Shaping a nanobody against a thioesterase domain-containing protein

This site on a thioesterase domain-containing protein posed a mixed chemical problem. Its N-terminal loop, a short helix and a strand placed acidic side chains among hydrophobic ones, so a binder had to cover the nonpolar groups while leaving the carboxylates either hydrated or paired. No experiments informed this work, and all structures and effects on binding were predicted by computation.

Target sequence: MTQFPVDDGSFLQDYIDDHHDFLSWLGTRVDSLERGRIVMTIPYDEKLTNTHPGGNEGHSEIHGGVAATLVDTAGGLALRTTLDEPLDGGVATINLNVNYLERATADLTATAEVVRSGGSVGVSEIRVESETSEGTRPVATGQGAYRLFRGD

Starting nanobody sequence: QVQLVESGGGSVQAGGSLRLSCAASGKNPLIFRWGWFRQAPGKEREGVAALFVYRGTTYYADSVKGRFTVSLDNAKNTVYLQMNSLKPEDTALYYCAALTVYRPNSVGLEDFNYWGQGTQVTVSA

Backbone model:
Amino acid sequence: MTQFPVDDGSFLQDYIDDHHDFLSWLGTRVDSLERGRIVMTIPYDEKLTNTHPGGNEGHSEIHGGVAATLVDTAGGLALRTTLDEPLDGGVATINLNVNYLERATADLTATAEVVRSGGSVGVSEIRVESETSEGTRPVATGQGAYRLFRGD
Amino acid sequence: QVQLVESGGGSVQAGGSLRLSCAASGKNPLIFRWGWFRQAPGKEREGVAALFVYRGTTYYADSVKGRFTVSLDNAKNTVYLQMNSLKPEDTALYYCAALTVYRPNSVGLEDFNYWGQGTQVTVSA
């Protein structure tokens, strides 16, 4: 036998689905996870778009706040993977910088990578991409600084 | 950057037992799955057992079900394979494998990204 059954799930995805109403409402999915790096997606949904009072704008863009939420969340979770006790420690945002590069009309996918995981403070950098007619393009970029509670 | 070191291989008569160990080294490795694989001379490498760390779910090849048990000491980053009621057809080079990258819907041999060098198990009739 050269294969085993498919994945029995993920703690992080189950936590989002079952215990984090905000991230669950956004439709947040974990695409990839390893020490110091996470890839996450929020799928396009009209509920997340800029709705103008005029109402006749055609295809709507995702609100920039959704991208910022993804930057913040992915950056913090990437740092959580570097803690000795990932589930018992804490990660809290100190500062978040987000640059909005292009409007997004498809799924938002963030890649967060840890820049430094110090004793009390960590830094992550995050890139958000979306599909366009010209292929995958960056729609936001950011950096977050986080306070680390290592539980030791 | 995980290194896997197997130990516990050797020679045993049919009906005997062996316990293989595989220790992972490296700074606080984040391992999502462990696997045990084996390759007999002239045969393709095959999966023997797997352990999924989140829920502790285990899987076994049909040929070893009821005889082999995989277990994990997570504090030591060490996975074990207890092999009981050994048969000559269990003779093979046994490999430990680890997966440090989680992705949804990942399956099988090709998903493991770290491998040990193997430990020989020989079962005489």

Residues were numbered sequentially along each chain, not by an antibody scheme. In the starting model, the binder's CDR1 set Leu30 against target Arg35 and Thr81, Phe32 against target Leu33, and Arg33 in a salt bridge with target Asp7. In CDR2, Tyr54 and Arg55 both engaged target Asp14, while CDR3 ran along the target strand from Val30 to Glu34. Each mutant was made from, and compared with, the best design so far, called the template. All replacements were in the binder.

The first mutant changed tyrosine 102 to tryptophan and serine 106 to glutamate, and was predicted to stabilize the complex. In CDR3, Trp102 kept the backbone hydrogen bond to target Leu33 and the packing against Ser10, Val30 and Leu33. It gave up the tyrosine's contacts with target Asp7 and reached Gly9 instead. Position 106 only grazed the target before and after. The broader indole may have filled the space between loop and strand better, although the replacements were not tested separately. Both entered the template.

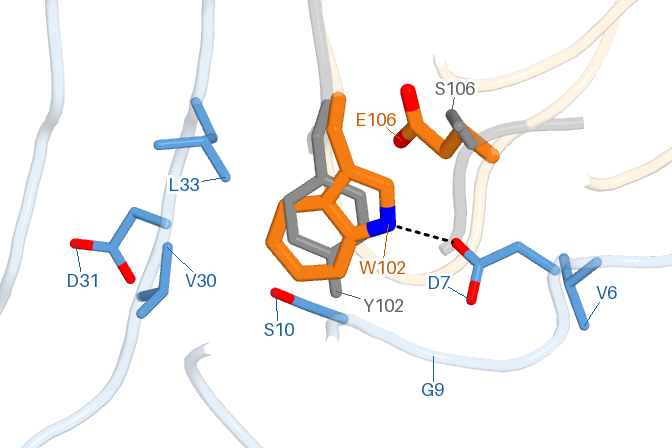
Tyrosine 102 to tryptophan and serine 106 to glutamate, with old side chains gray, new ones orange, and target residues including Asp7, Gly9, Ser10 and Leu33 blue. Here and below, any dashes link polar atoms that lie close in one sampled model; only those that persist from model to model count as bonds in the text.

Changing arginine 33 to lysine and tyrosine 59 to phenylalanine was computed to be strongly unfavorable. Arg33 had paired with target Asp7, and Tyr59 in CDR2 had rested on target Phe4 and Pro5. Although charge and ring were both conserved, the mutant could not be placed reliably on the target, so its contacts offered no explanation.

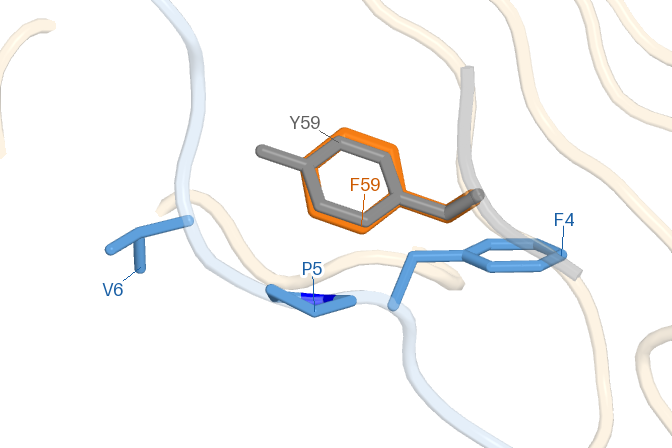
Tyrosine 59 to phenylalanine, laid onto the template's pose beside target Phe4, Pro5 and Val6.

Alanine 50 to glutamate with tyrosine 54 to phenylalanine, both in CDR2, was predicted to weaken binding greatly. Ala50 had touched target Phe4, while Tyr54 had covered Gly9 through Phe11 and hydrogen-bonded to Asp14. No dependable binding geometry emerged. A carboxylate beside a phenyl ring could have been costly, as could the missing hydroxyl.

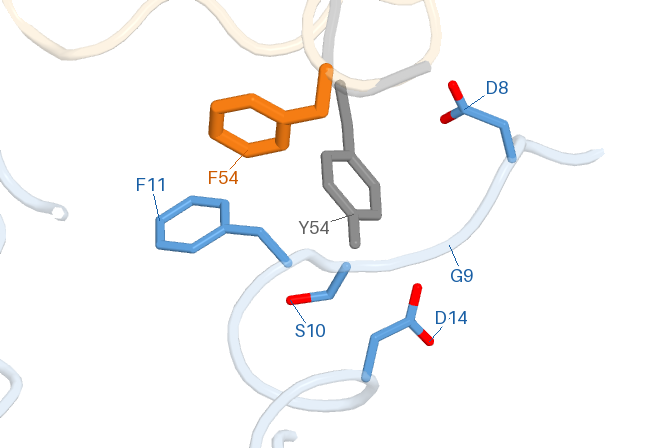
Tyrosine 54 to phenylalanine, overlaid on the template's pose near target Ser10, Phe11 and Asp14.

The next mutant combined phenylalanine 32 to leucine with tryptophan 102 to tyrosine, and was predicted to be very harmful. Both original rings had leaned on target Leu33, and with smaller residues the arrangement of the complex became uncertain. Tyrosine had been compatible with the starting interface, which cast some suspicion on Leu32 without isolating it.

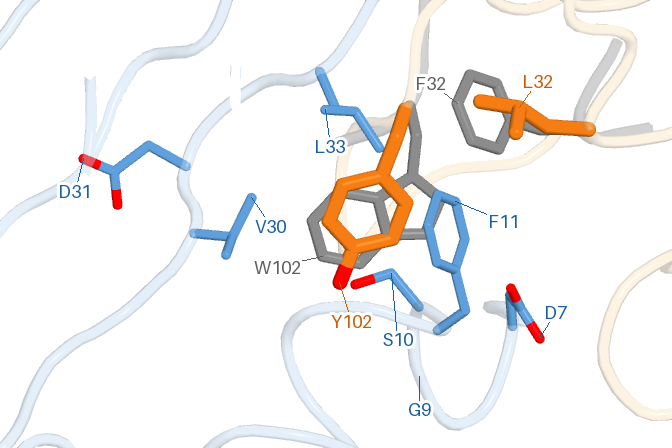
Phenylalanine 32 to leucine and tryptophan 102 to tyrosine, with target Ser10, Phe11, Val30 and Leu33.

Threonine 100 to asparagine was predicted to destabilize the complex severely. This CDR3 threonine had only brushed target Leu33 and Glu34, too lightly to explain why the mutant lacked a credible pose. Its branched side chain may have helped to shape the loop.

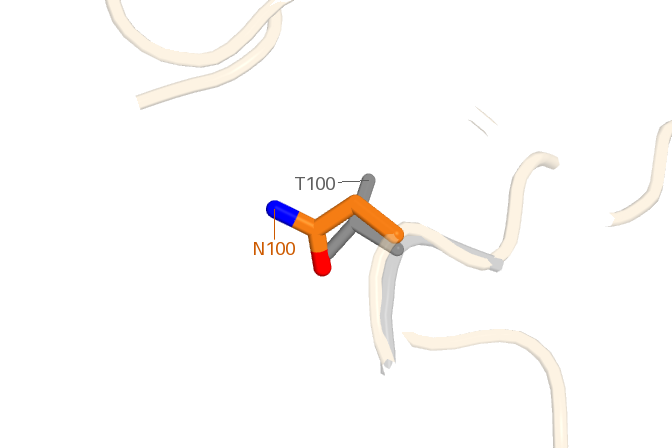
Threonine 100 to asparagine, laid onto the template's pose, with no target residue close enough to draw.

Phenylalanine 32 to tyrosine was computed to be highly unfavorable. The phenyl ring had lain against target Leu33, and adding a hydroxyl left the binder without a trustworthy placement. Together with the leucine mutant, this suggested a snug nonpolar space suited to phenylalanine.

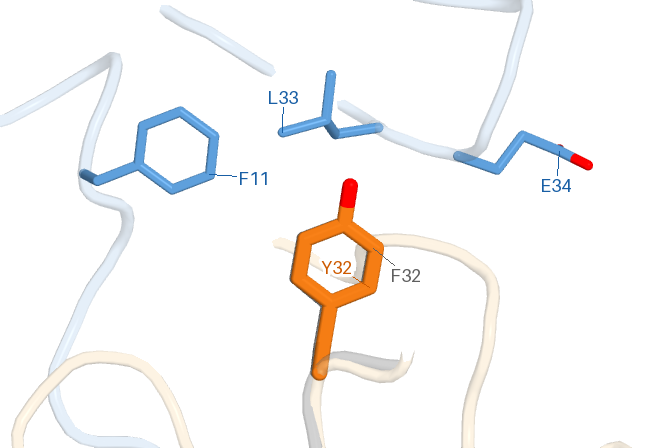
Phenylalanine 32 to tyrosine, overlaid on the template's pose near target Phe11, Leu33 and Glu34.

For tyrosine 54 to isoleucine with arginine 103 to asparagine, the prediction was much weaker binding. Isoleucine could offer neither the flat ring that had covered target Gly9 through Phe11 nor the hydroxyl that had reached Asp14. Arg103 in CDR3 had lain against target Ser32. The new contacts could not be established, and either replacement might have been responsible.

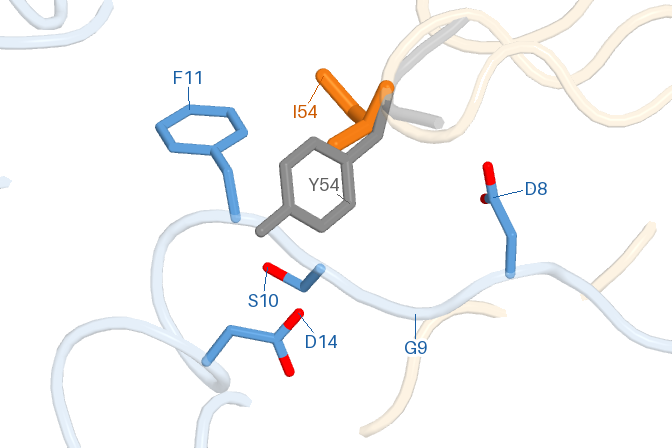
Tyrosine 54 to isoleucine, laid onto the template's pose with target Gly9, Ser10, Phe11 and Asp14.

Valine 107 to aspartate was predicted to be harmful. The CDR3 valine had skimmed target Gln3, Phe4 and Val6, whereas aspartate made no lasting contact. The binder shifted, losing the hydrogen bonds from Asn28 to target Asp84 and from Tyr54 to target Asp14. Negative charge was plausibly unwelcome beside this partly nonpolar, partly acidic loop.

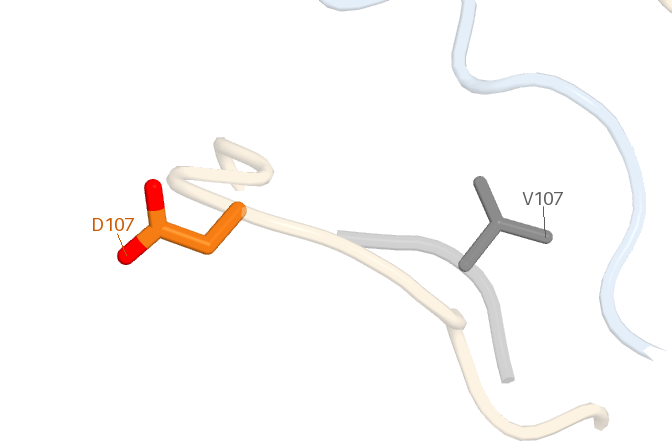
Valine 107 to aspartate, with the old binder laid onto the new pose and no target residue close enough to draw.

Changing leucine 30 to histidine was predicted to destabilize the complex greatly. Leu30 had nestled against target Arg35 and Thr81, probably using the nonpolar parts of their side chains. A flat, polar imidazole may have suited that surface poorly, though the mutant's model was too uncertain to show it.

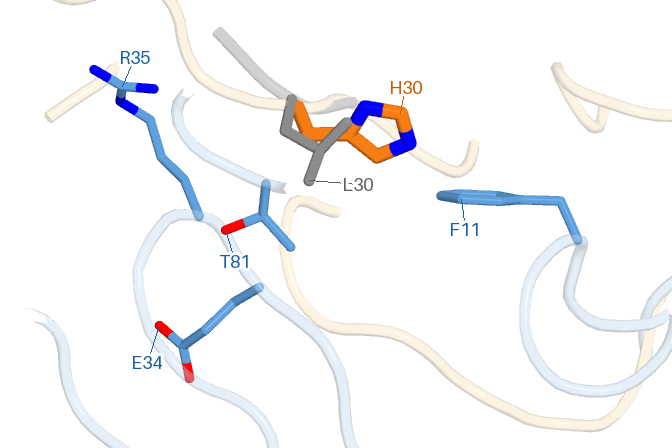
Leucine 30 to histidine, overlaid on the template's pose near target Phe11, Glu34, Arg35 and Thr81.

Arginine 33 to lysine together with tryptophan 102 to tyrosine was computed to be very unfavorable. Lys33 lost the salt bridge to target Asp7 and merely grazed Pro5. Tyr102 still held target Ser10 and Leu33 but no longer covered Gly9 or Val30, and binder Asn28 lost its hydrogen bond to target Asp84. The thinner packing was consistent with a preference for tryptophan, but lysine could also have contributed.

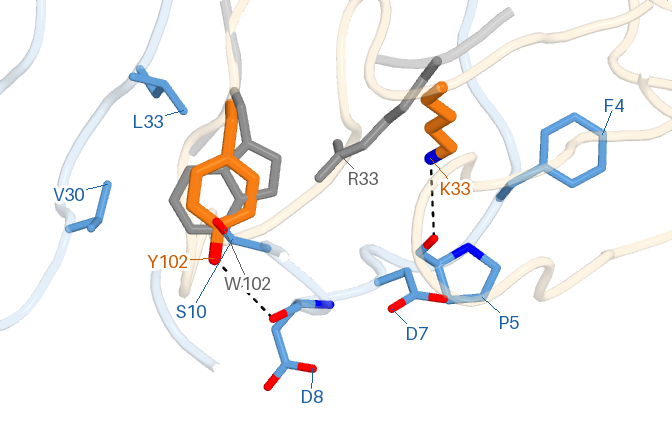
Arginine 33 to lysine and tryptophan 102 to tyrosine, with target Pro5, Asp7, Ser10, Val30 and Leu33.

Arginine 33 to serine with proline 104 to serine was predicted to be harmless, though no real improvement. The salt bridge to target Asp7 vanished, and CDR3 position 104 loosened its contact with target Asp31. Meanwhile, binder Phe32 gained packing on target Phe11, and Trp102 took over from Arg103 at target Ser32. The salt bridge therefore appeared dispensable, perhaps because the new packing compensated. The template stayed as it was.

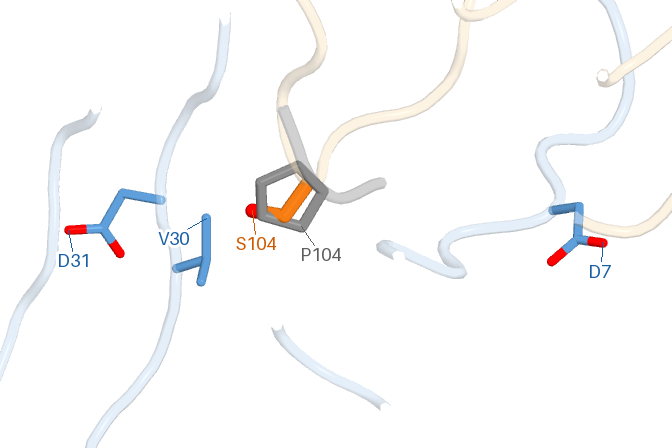
Proline 104 to serine, with target Asp7, Val30 and Asp31.

Tyrosine 54 to leucine with arginine 103 to isoleucine was predicted to weaken binding sharply. Leu54 retained only target Phe11, giving up Gly9, Ser10 and the hydrogen bond to Asp14, while Ile103 scarcely reached target Asp31 and Ser32. This again suggested that position 54 benefited from both ring and hydroxyl, although it had not been changed alone.

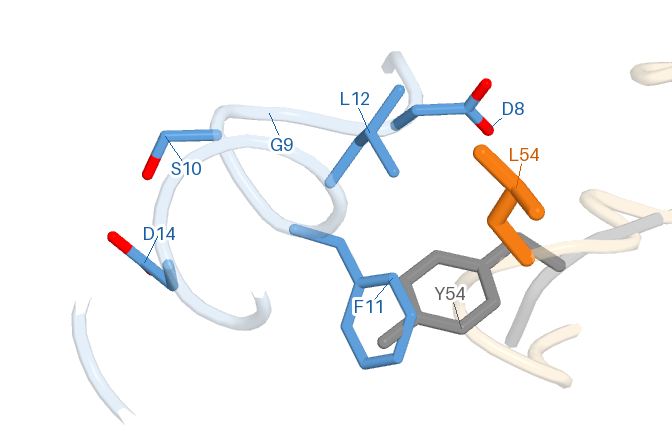
Tyrosine 54 to leucine, with target residues including Gly9, Ser10, Phe11 and Asp14.

Phenylalanine 52 to glycine was predicted to strengthen binding. The CDR2 ring had pressed against target Asp8, which glycine hardly touched. However, the backbones of binder Val53, Tyr54 and Gly56 now formed hydrogen bonds to Asp8. Removing the ring, or freeing the backbone, apparently let the loop close around the carboxylate. This seemed to outweigh the lost bonds from Asn28 to target Asp84 and from Arg55 to the Asp8 backbone, and the lost packing of Trp102 on target Gly9. Gly52 joined the template.

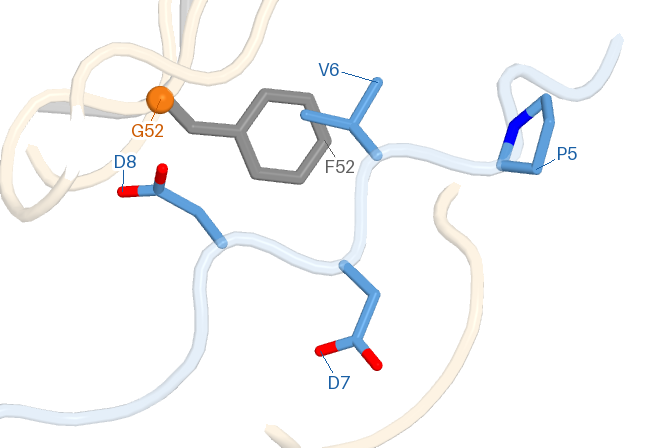
Phenylalanine 52 to glycine, with target Pro5, Val6, Asp7 and Asp8.

Asparagine 28 to histidine with arginine 103 to serine was computed to be unfavorable. In the new template, Asn28 in CDR1 had hydrogen-bonded to the backbone of target Thr81 and Leu83, whereas His28 bonded to Arg35 and Asp84. Ser103 lost the arginine's packing on target Ser32 and only brushed Asp31. Either change could have carried the cost, which new packing of binder Tyr54 on target Asp8 evidently did not repay.

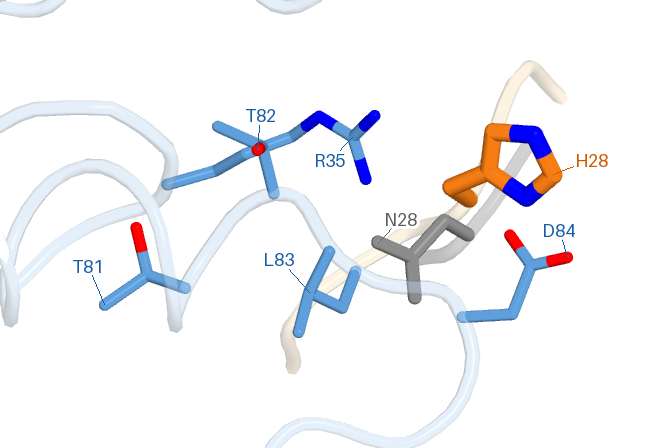
Asparagine 28 to histidine, with target Arg35, Thr81, Leu83 and Asp84.

Arginine 33 to valine with valine 53 to threonine was predicted to be roughly neutral. Arg33, by now contacting target Val6, gave way to a valine with no persistent partner. Thr53 kept the bond to target Asp8, as expected of a main-chain interaction. Target Gly9 passed from binder Tyr54 to Trp102, and binder Leu30 lost its packing on target Thr81. Neither replacement was kept.

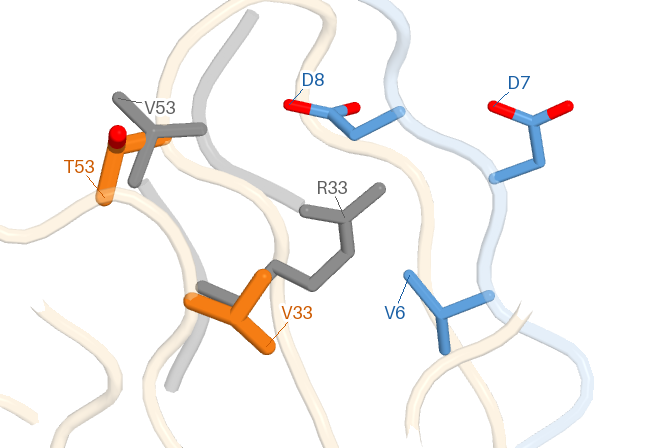
Arginine 33 to valine and valine 53 to threonine, with target Val6, Asp7 and Asp8.

The best design thus carried phenylalanine 52 to glycine, tyrosine 102 to tryptophan and serine 106 to glutamate. It was computed to be far more favorable than the start, with a confidently modelled interface.

Final sequence: QVQLVESGGGSVQAGGSLRLSCAASGKNPLIFRWGWFRQAPGKEREGVAALGVYRGTTYYADSVKGRFTVSLDNAKNTVYLQMNSLKPEDTALYYCAALTVWRPNEVGLEDFNYWGQGTQVTVSA

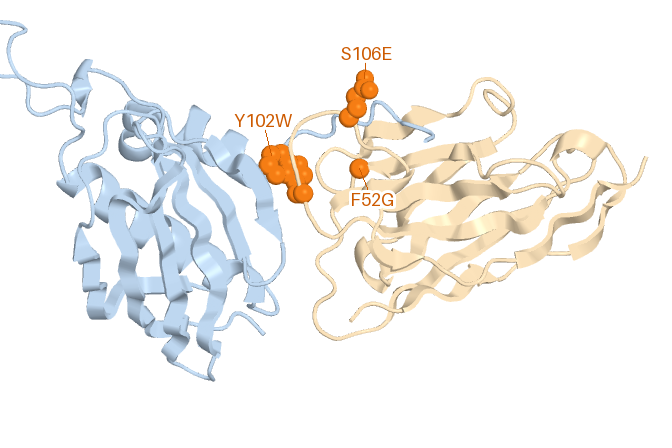
The whole final complex, with the target pale blue, the binder pale orange, and side chains that differ from the start as orange spheres.

Overall, the predictions favored a binder that met target Asp8 with the CDR2 backbone, helped by glycine at 52, and met target Asp14 with Tyr54 and Arg55. Around target Leu33 they favored phenylalanine at 32 and a large aromatic at 102, though tryptophan's gain came jointly with Glu106. They also favored nonpolar Leu30 against target Arg35 and Thr81, Val107 beside target Phe4, and threonine at 100. Ala50, Tyr59, Asn28 and Arg103 seemed worth keeping on the weaker evidence of paired replacements, whereas positions 33, 53 and 104 tolerated some change. The changes to avoid were added polarity at 30 or 32, asparagine at 100, negative charge at 107 and possibly 50, and probably any loss of the ring or hydroxyl at 54.